A binding site made of helices lying beside a strand poses two chemical problems at once. The greasy side chains of the helices need covering, while the edge of the strand offers backbone groups that need hydrogen-bond partners. Here that site belongs to an AsnC family transcriptional regulator from Bifidobacterium, and the binder is a 67-residue miniprotein. Every complex described is a model, and every binding outcome is a prediction drawn from those models, with nothing measured.

The target: MTEHKGDGSSALDIHGLLEVDYPPVSLDDVDRRLLMLLNEDSSRSQRSLASQLGVSAPTVAERMQRMQRMHVIEHKGIVTNHSALGYPILVVMPMSIEQDANPARIVTALREIPLLTELLLLTGSYDMMARFVVRDHKQLQWLLLERVWSIPGLRHVETMISLGTLCRRSELDVALNDESRNDE

The starting binder: MEESKETFTISLKNASKEEAREAFDILEELLDENEGAELKEIVLDKTEDGGKPDFEVELEIDREEEE

Structure prediction before any mutation:
Amino acid sequence: MTEHKGDGSSALDIHGLLEVDYPPVSLDDVDRRLLMLLNEDSSRSQRSLASQLGVSAPTVAERMQRMQRMHVIEHKGIVTNHSALGYPILVVMPMSIEQDANPARIVTALREIPLLTELLLLTGSYDMMARFVVRDHKQLQWLLLERVWSIPGLRHVETMISLGTLCRRSELDVALNDESRNDE
Amino acid sequence: MEESKETFTISLKNASKEEAREAFDILEELLDENEGAELKEIVLDKTEDGGKPDFEVELEIDREEEE
């Protein structure tokens, strides 16, 4: 067991907990137009996609399989509304950790909270930002007093309640519309 | 005719979990009794060495109308 607590101030013992960074994948014009069509309506059949792209259905299948293998497409799912699911309170919780704290322990404890939807490691004044969805103020009380309060090494926690979402765009929207992209 | 909102803050220094729970109970009553009330911010600020944290909750309440 590593005995010397508080190793380095900004050292992050949590690298094993971070999501994998995959290298960029070269996407040609067909790939990009395929992604654009799927972004508009993901229920389109491969035959319909092929027709709109002017390529064969086997070509569409091959390109989709390649993008899945290369992690361009990681998962097919649905986007839902948290209020309609019964979790109308969206909480944003920036956090600072104590200089001697073990960040990996803190991350592990936060990830075990079932209300967590996102956890980011940050540069700047805060070390982390967590997002939660909660049902009501009683569940917010539980989150703070029964889960967050007990996590050793958290120095400062702010709880910000979202008043609403004014804009949401996906990274795909950015990648498809970035005019500064140097592409052939 | 309408007055501005009031801000209520409960600040606990070196709070126990039980004291923080009591503060939440008070806030829930205020939220239930005041339809315009909004919970604005909750801050948990732990002291070094894992001592009892400071706990602060801020609530904004509409003043009752007379008209």

The binder's first helix lies against the target's Leu144, Leu145 and Trp149, and its second strand pairs with the target's strand from Arg155 to Thr159. Residues numbered 98 or higher are always the target's, and the lower numbers are the binder's. Each mutant is made from the best design so far, the template, and compared with it.

What do R21Y and E48K do together? Predicted affinity holds about steady. The binder's Arg21 forms a salt bridge with the target's Glu146, whereas tyrosine hydrogen-bonds to it and rests against Gln141 and Leu145, apparently an even trade. Lys48, in a loop, only grazes Glu98.

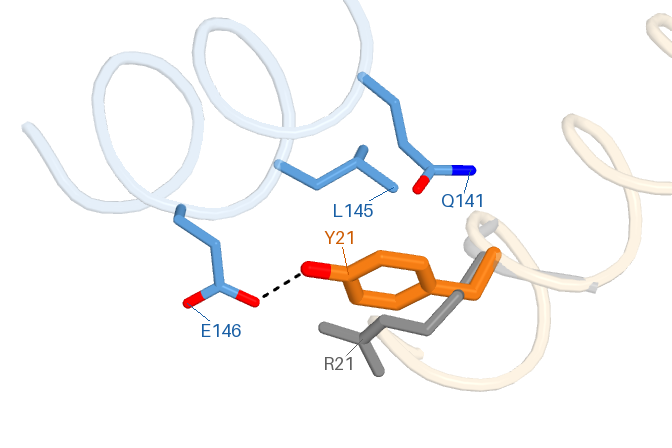
R21Y beside the target's Gln141, Leu145 and Glu146, with the old side chain gray, the new one orange and target residues blue. Only one of the repeated predictions is pictured each time, with dashes for its possible hydrogen bonds; only those that persist from model to model count as bonds in the text.

How does the binder respond to L44P with F55M? Predicted affinity falls sharply, and the model finds no reliable placement. Leu44 and Phe55 both lean on the target's Trp149, and the backbone of Leu44 bonds to Val157. Proline lacks an amide hydrogen and suits strands poorly, making it a plausible culprit, though the aromatic ring at 55 is lost too.

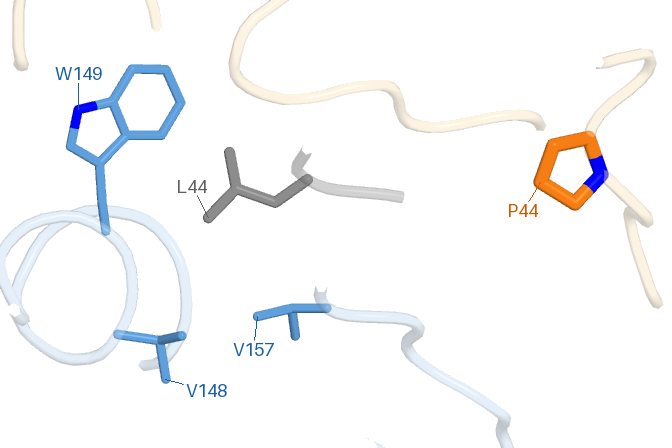
L44P laid onto the template's pose, near the target's Val148, Trp149 and Val157.

What about F24T, L39M and I42Q? This is a far poorer predicted binder, with no convincing pose. In the template, Phe24 covers Gln141, Leu144 and Leu145, Ile42 meets Leu140 and Leu144, and Leu39 touches Ile161. Putting polar groups at 24 and 42 probably spoils the cover over those leucines, but the three mutations cannot be judged separately.

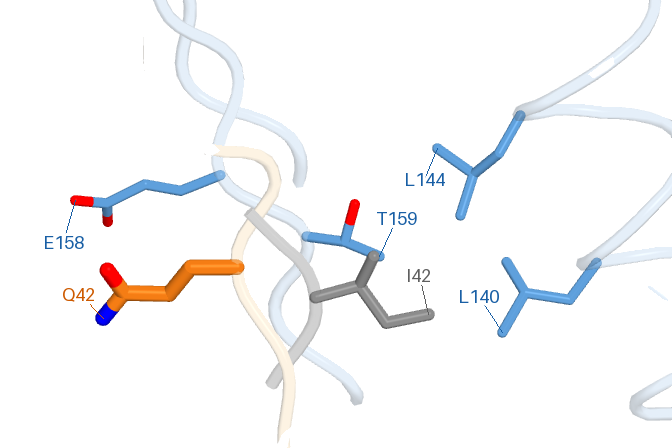
I42Q laid onto the template's pose, near the target's Leu140, Leu144, Glu158 and Thr159.

Can the strand take K40N and I42R? Predicted affinity drops steeply, leaving the binder's position uncertain. Lys40 only skims Thr159, so suspicion falls on Arg42, which would push a charge toward Leu140 and Leu144.

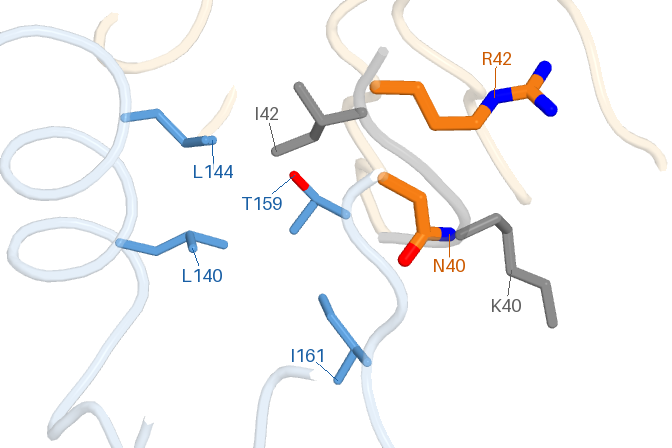
I42R and K40N laid onto the template's pose, near the target's Leu140, Leu144, Thr159 and Ile161.

What if R21Y is paired with E48D? The mutant is about as good a predicted binder as the template. Tyr21 again swaps the salt bridge for a hydrogen bond to Glu146 and some packing, and Asp48 just brushes Glu98. With either charge giving a similar result, position 48 seems to matter little.

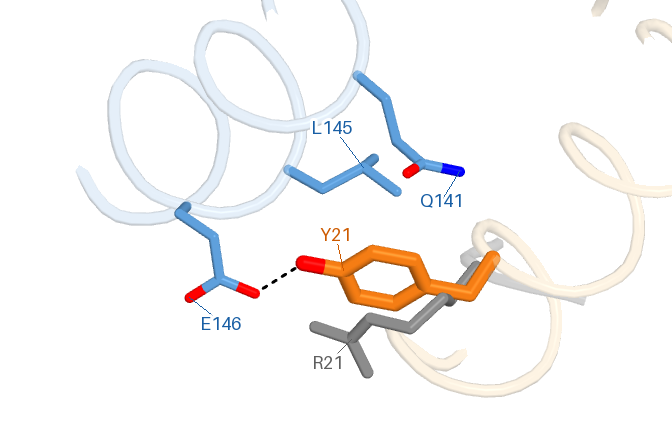
R21Y beside the target's Gln141, Leu145 and Glu146.

Does I26A make a difference? Predicted affinity barely moves. Neither side chain at this helix position keeps in contact with the target. Nearby, the binder's Asp25 and Glu28 gain salt bridges to Lys138 while Phe24 leaves Leu145, with no net effect.

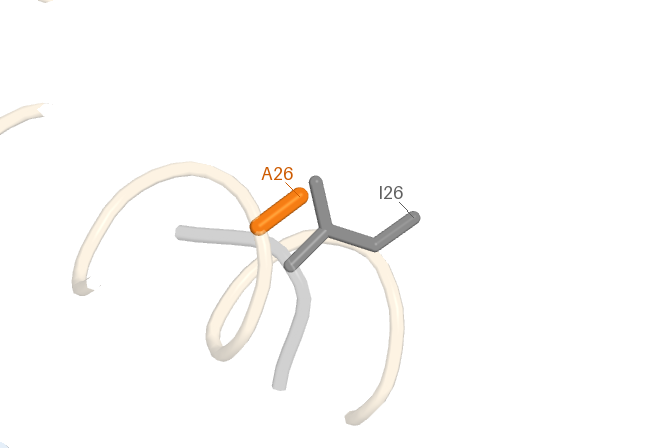
I26A, with no target residue close enough to be drawn.

And E2P with L31I? Predicted affinity is essentially unchanged. Position 2 has no lasting contact before or after, and isoleucine at 31 sits against the target's His137 as leucine does. The starting design remains the template.

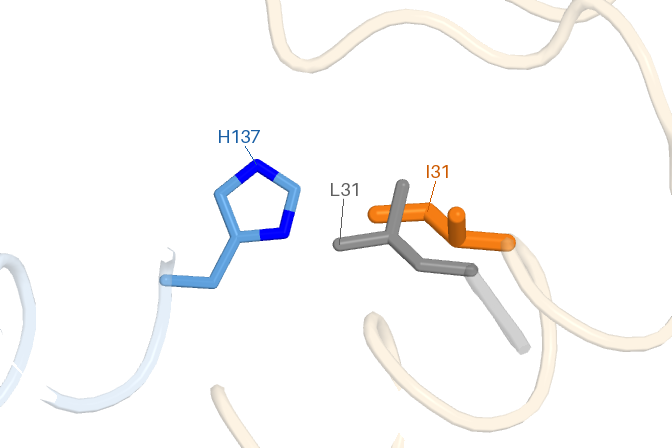
L31I beside the target's His137.

What happens with L44M alone? Predicted affinity rises, and the mutant becomes the template. Methionine keeps both the contact with Trp149 and the backbone bond to Val157. Further along the binder, Lys46 gains a hydrogen bond to the backbone of Leu154, and Asp49 and Gly50 reach Glu98. Perhaps the longer, more flexible side chain lets the strand and its following loop settle more closely.

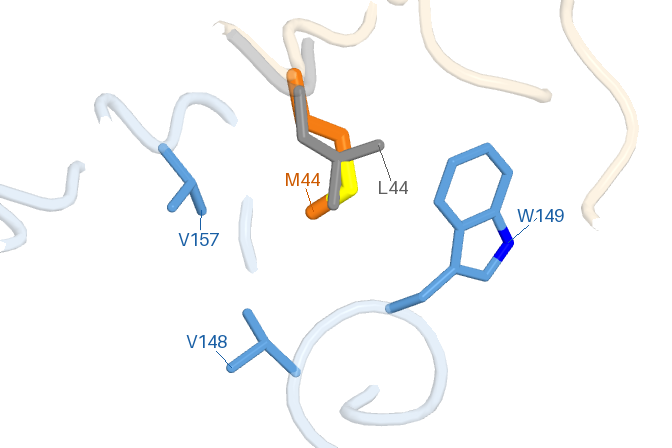
L44M among the target's Val148, Trp149 and Val157.

How do F24R and K40E fare? The result is a much poorer predicted binder that cannot be placed with confidence. Lys40 has only glancing contacts, whereas Phe24 lies over the target's helical leucines. Trading that ring for a charged group is the likelier cause, though it is not tested alone.

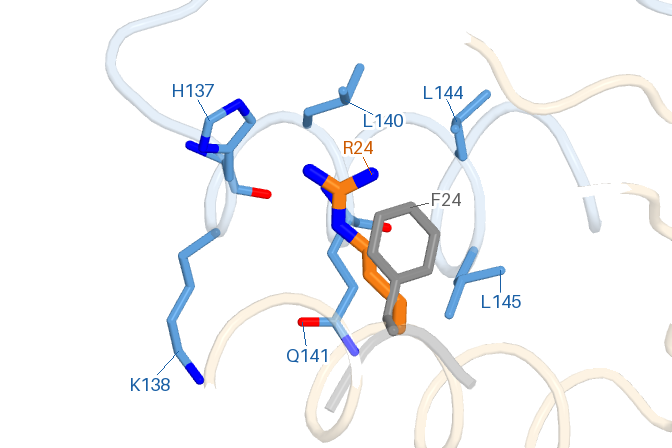
F24R laid onto the template's pose, near the target's His137, Lys138, Leu140, Gln141, Leu144 and Leu145.

What comes of E28I with K46R? This is a better predicted binder, and both mutations are carried forward. Glu28 hardly reaches His137 and Lys138, but isoleucine nestles against both and against Gln141, a reminder that polar residues also offer surfaces for packing. Arg46 gives up lysine's salt bridge to Glu98, keeps the bonds to the backbone of Leu154 and Arg155, and lies along Arg155. Meanwhile Phe24 shifts from Leu144 and Leu145 toward Leu140, and Asp25 pairs with Lys138. Either mutation could supply the gain.

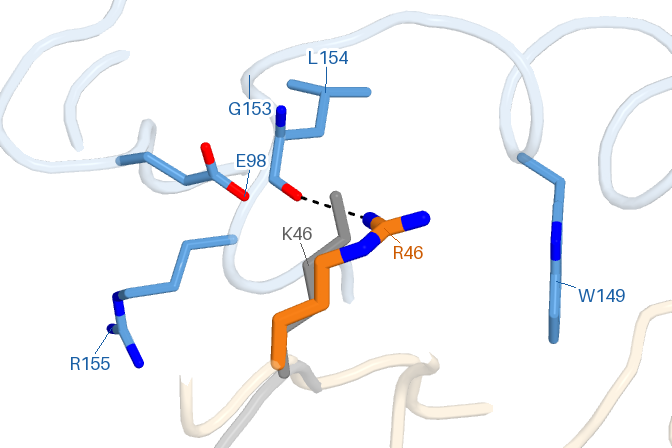
K46R near the target's Glu98, Trp149, Gly153, Leu154 and Arg155.

Do V43I and V57I, each adding one carbon, change anything? Predicted affinity goes up, and both join the template. The contacts do not explain it: position 43 still only brushes His156, Val157 and Glu158, and position 57, on the third strand, has no steady partner on the target.

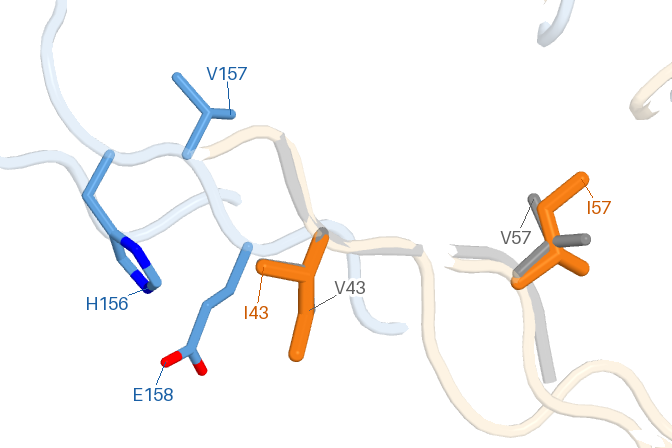
V43I and V57I, with the target's His156, Val157 and Glu158.

What is the effect of L31I, L39I and E41L? Together they make a better predicted binder, which takes over as template. Ile31 stays on His137, and position 39 moves from Ile161 to join it. Leu41 touches the target's strand only lightly, but it removes a negative charge from beside Glu158, which may relieve repulsion. The binder's Glu38 also gains a hydrogen bond to His137 and a contact with Ile161, while a few contacts elsewhere lapse. L31I made little difference earlier, which points tentatively to the two strand mutations.

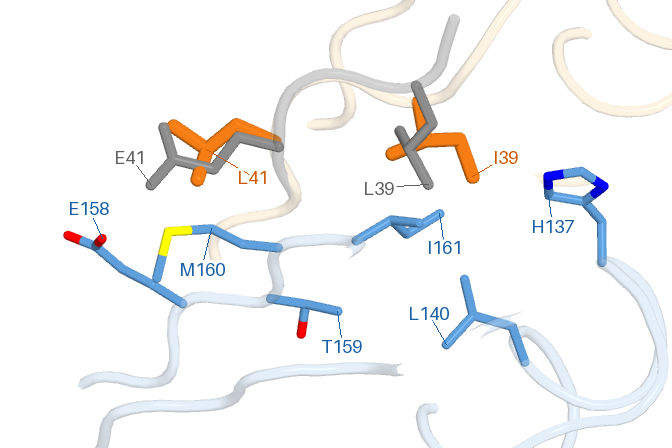
L39I and E41L near the target's His137, Leu140, Glu158, Thr159, Met160 and Ile161.

Where does K17R with I26A lead? Predicted affinity falls. Arg17 retains lysine's contacts with Leu145, Trp149 and Glu146, and adds hydrogen bonds to Ser150 and the backbone of Leu145. Ala26 remains away from the target, but Glu38 loses hold of His137 and Ile161. The contacts at the mutated positions offer no explanation for the decline.

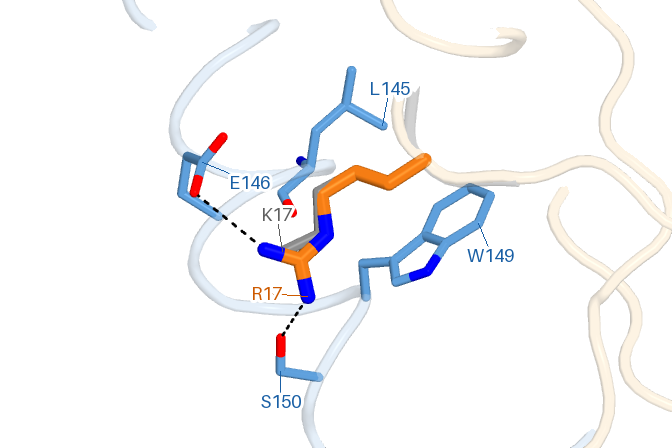
K17R beside the target's Leu145, Glu146, Trp149 and Ser150.

How about F24Y with D45N? The mutant is a poorer predicted binder. Phe24 touches Leu140, Gln141 and Leu144, but tyrosine keeps only Gln141, suggesting that its hydroxyl fits badly among the leucines. Asn45 adds a hydrogen bond to its packing against His156, and Glu38 again loses its contacts. The ring change is the more likely cause, though that is an inference.

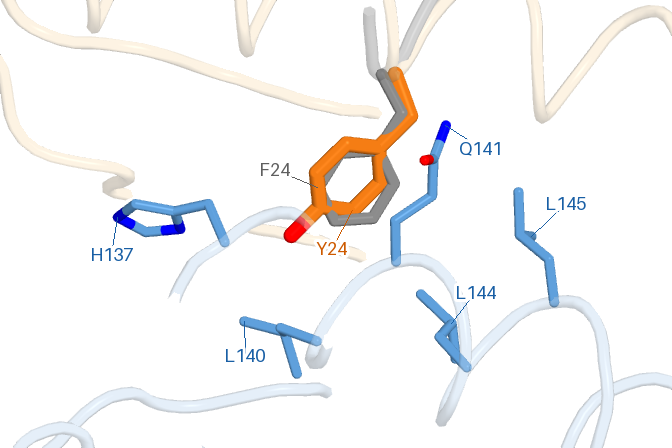
F24Y near the target's His137, Leu140, Gln141, Leu144 and Leu145.

What does K17R do by itself? Predicted affinity stays level, although arginine makes the same two extra hydrogen bonds. The earlier fall therefore seems to involve I26A, alone or in combination, even though that mutation was tolerated in the starting design.

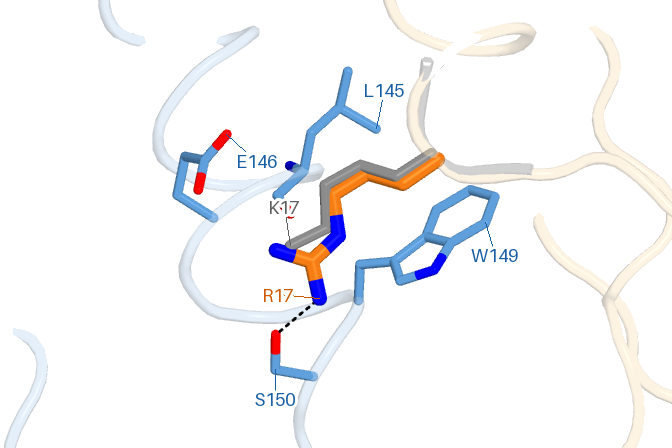
K17R beside the target's Leu145, Glu146, Trp149 and Ser150.

What follows from P53A? There is little change in predicted affinity, and the template stays. Alanine touches Trp149 as proline does, so this loop contact does not appear to need the ring.

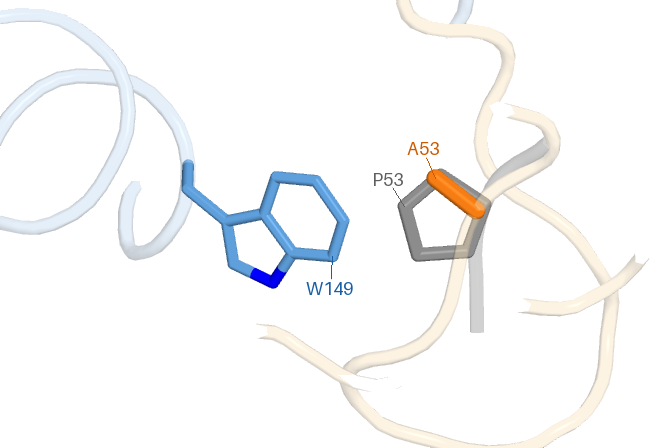
P53A beside the target's Trp149.

The best design carries E28I, L31I, L39I, E41L, V43I, L44M, K46R and V57I. It is a far better predicted binder than the start, with a confidently modeled interface.

Its sequence: MEESKETFTISLKNASKEEAREAFDILIELIDENEGAEIKLIIMDRTEDGGKPDFEIELEIDREEEE

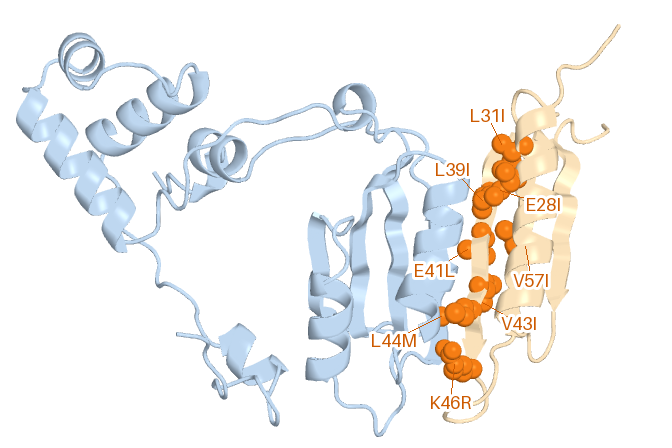
The whole final complex, with the target pale blue, the binder pale orange and side chains that differ from the start as orange spheres.

The predictions favor a binder that pairs its backbone with the target's Thr159, Val157 and Arg155 through positions 42, 44 and 46, and covers the adjacent helices with nonpolar side chains. Phe24 and Ile42 shield the patch around Leu140 and Leu144. Methionine is preferred to leucine at 44, where it joins Ala20, Phe55 and a small residue at 53 around Trp149.

Toward the edges, the favored design has isoleucines at 28, 31 and 39 against His137, arginine at 46, isoleucines at 43 and 57, and no acid at 41 beside Glu158, although these all arrive in groups. Asp25 meets Lys138, and the target's Glu146 accepts lysine or arginine at 17 and arginine or tyrosine at 21. The predictions argue against proline in the pairing strand, polar or charged side chains at 24 and 42, and counting on extra hydrogen bonds alone to improve a design.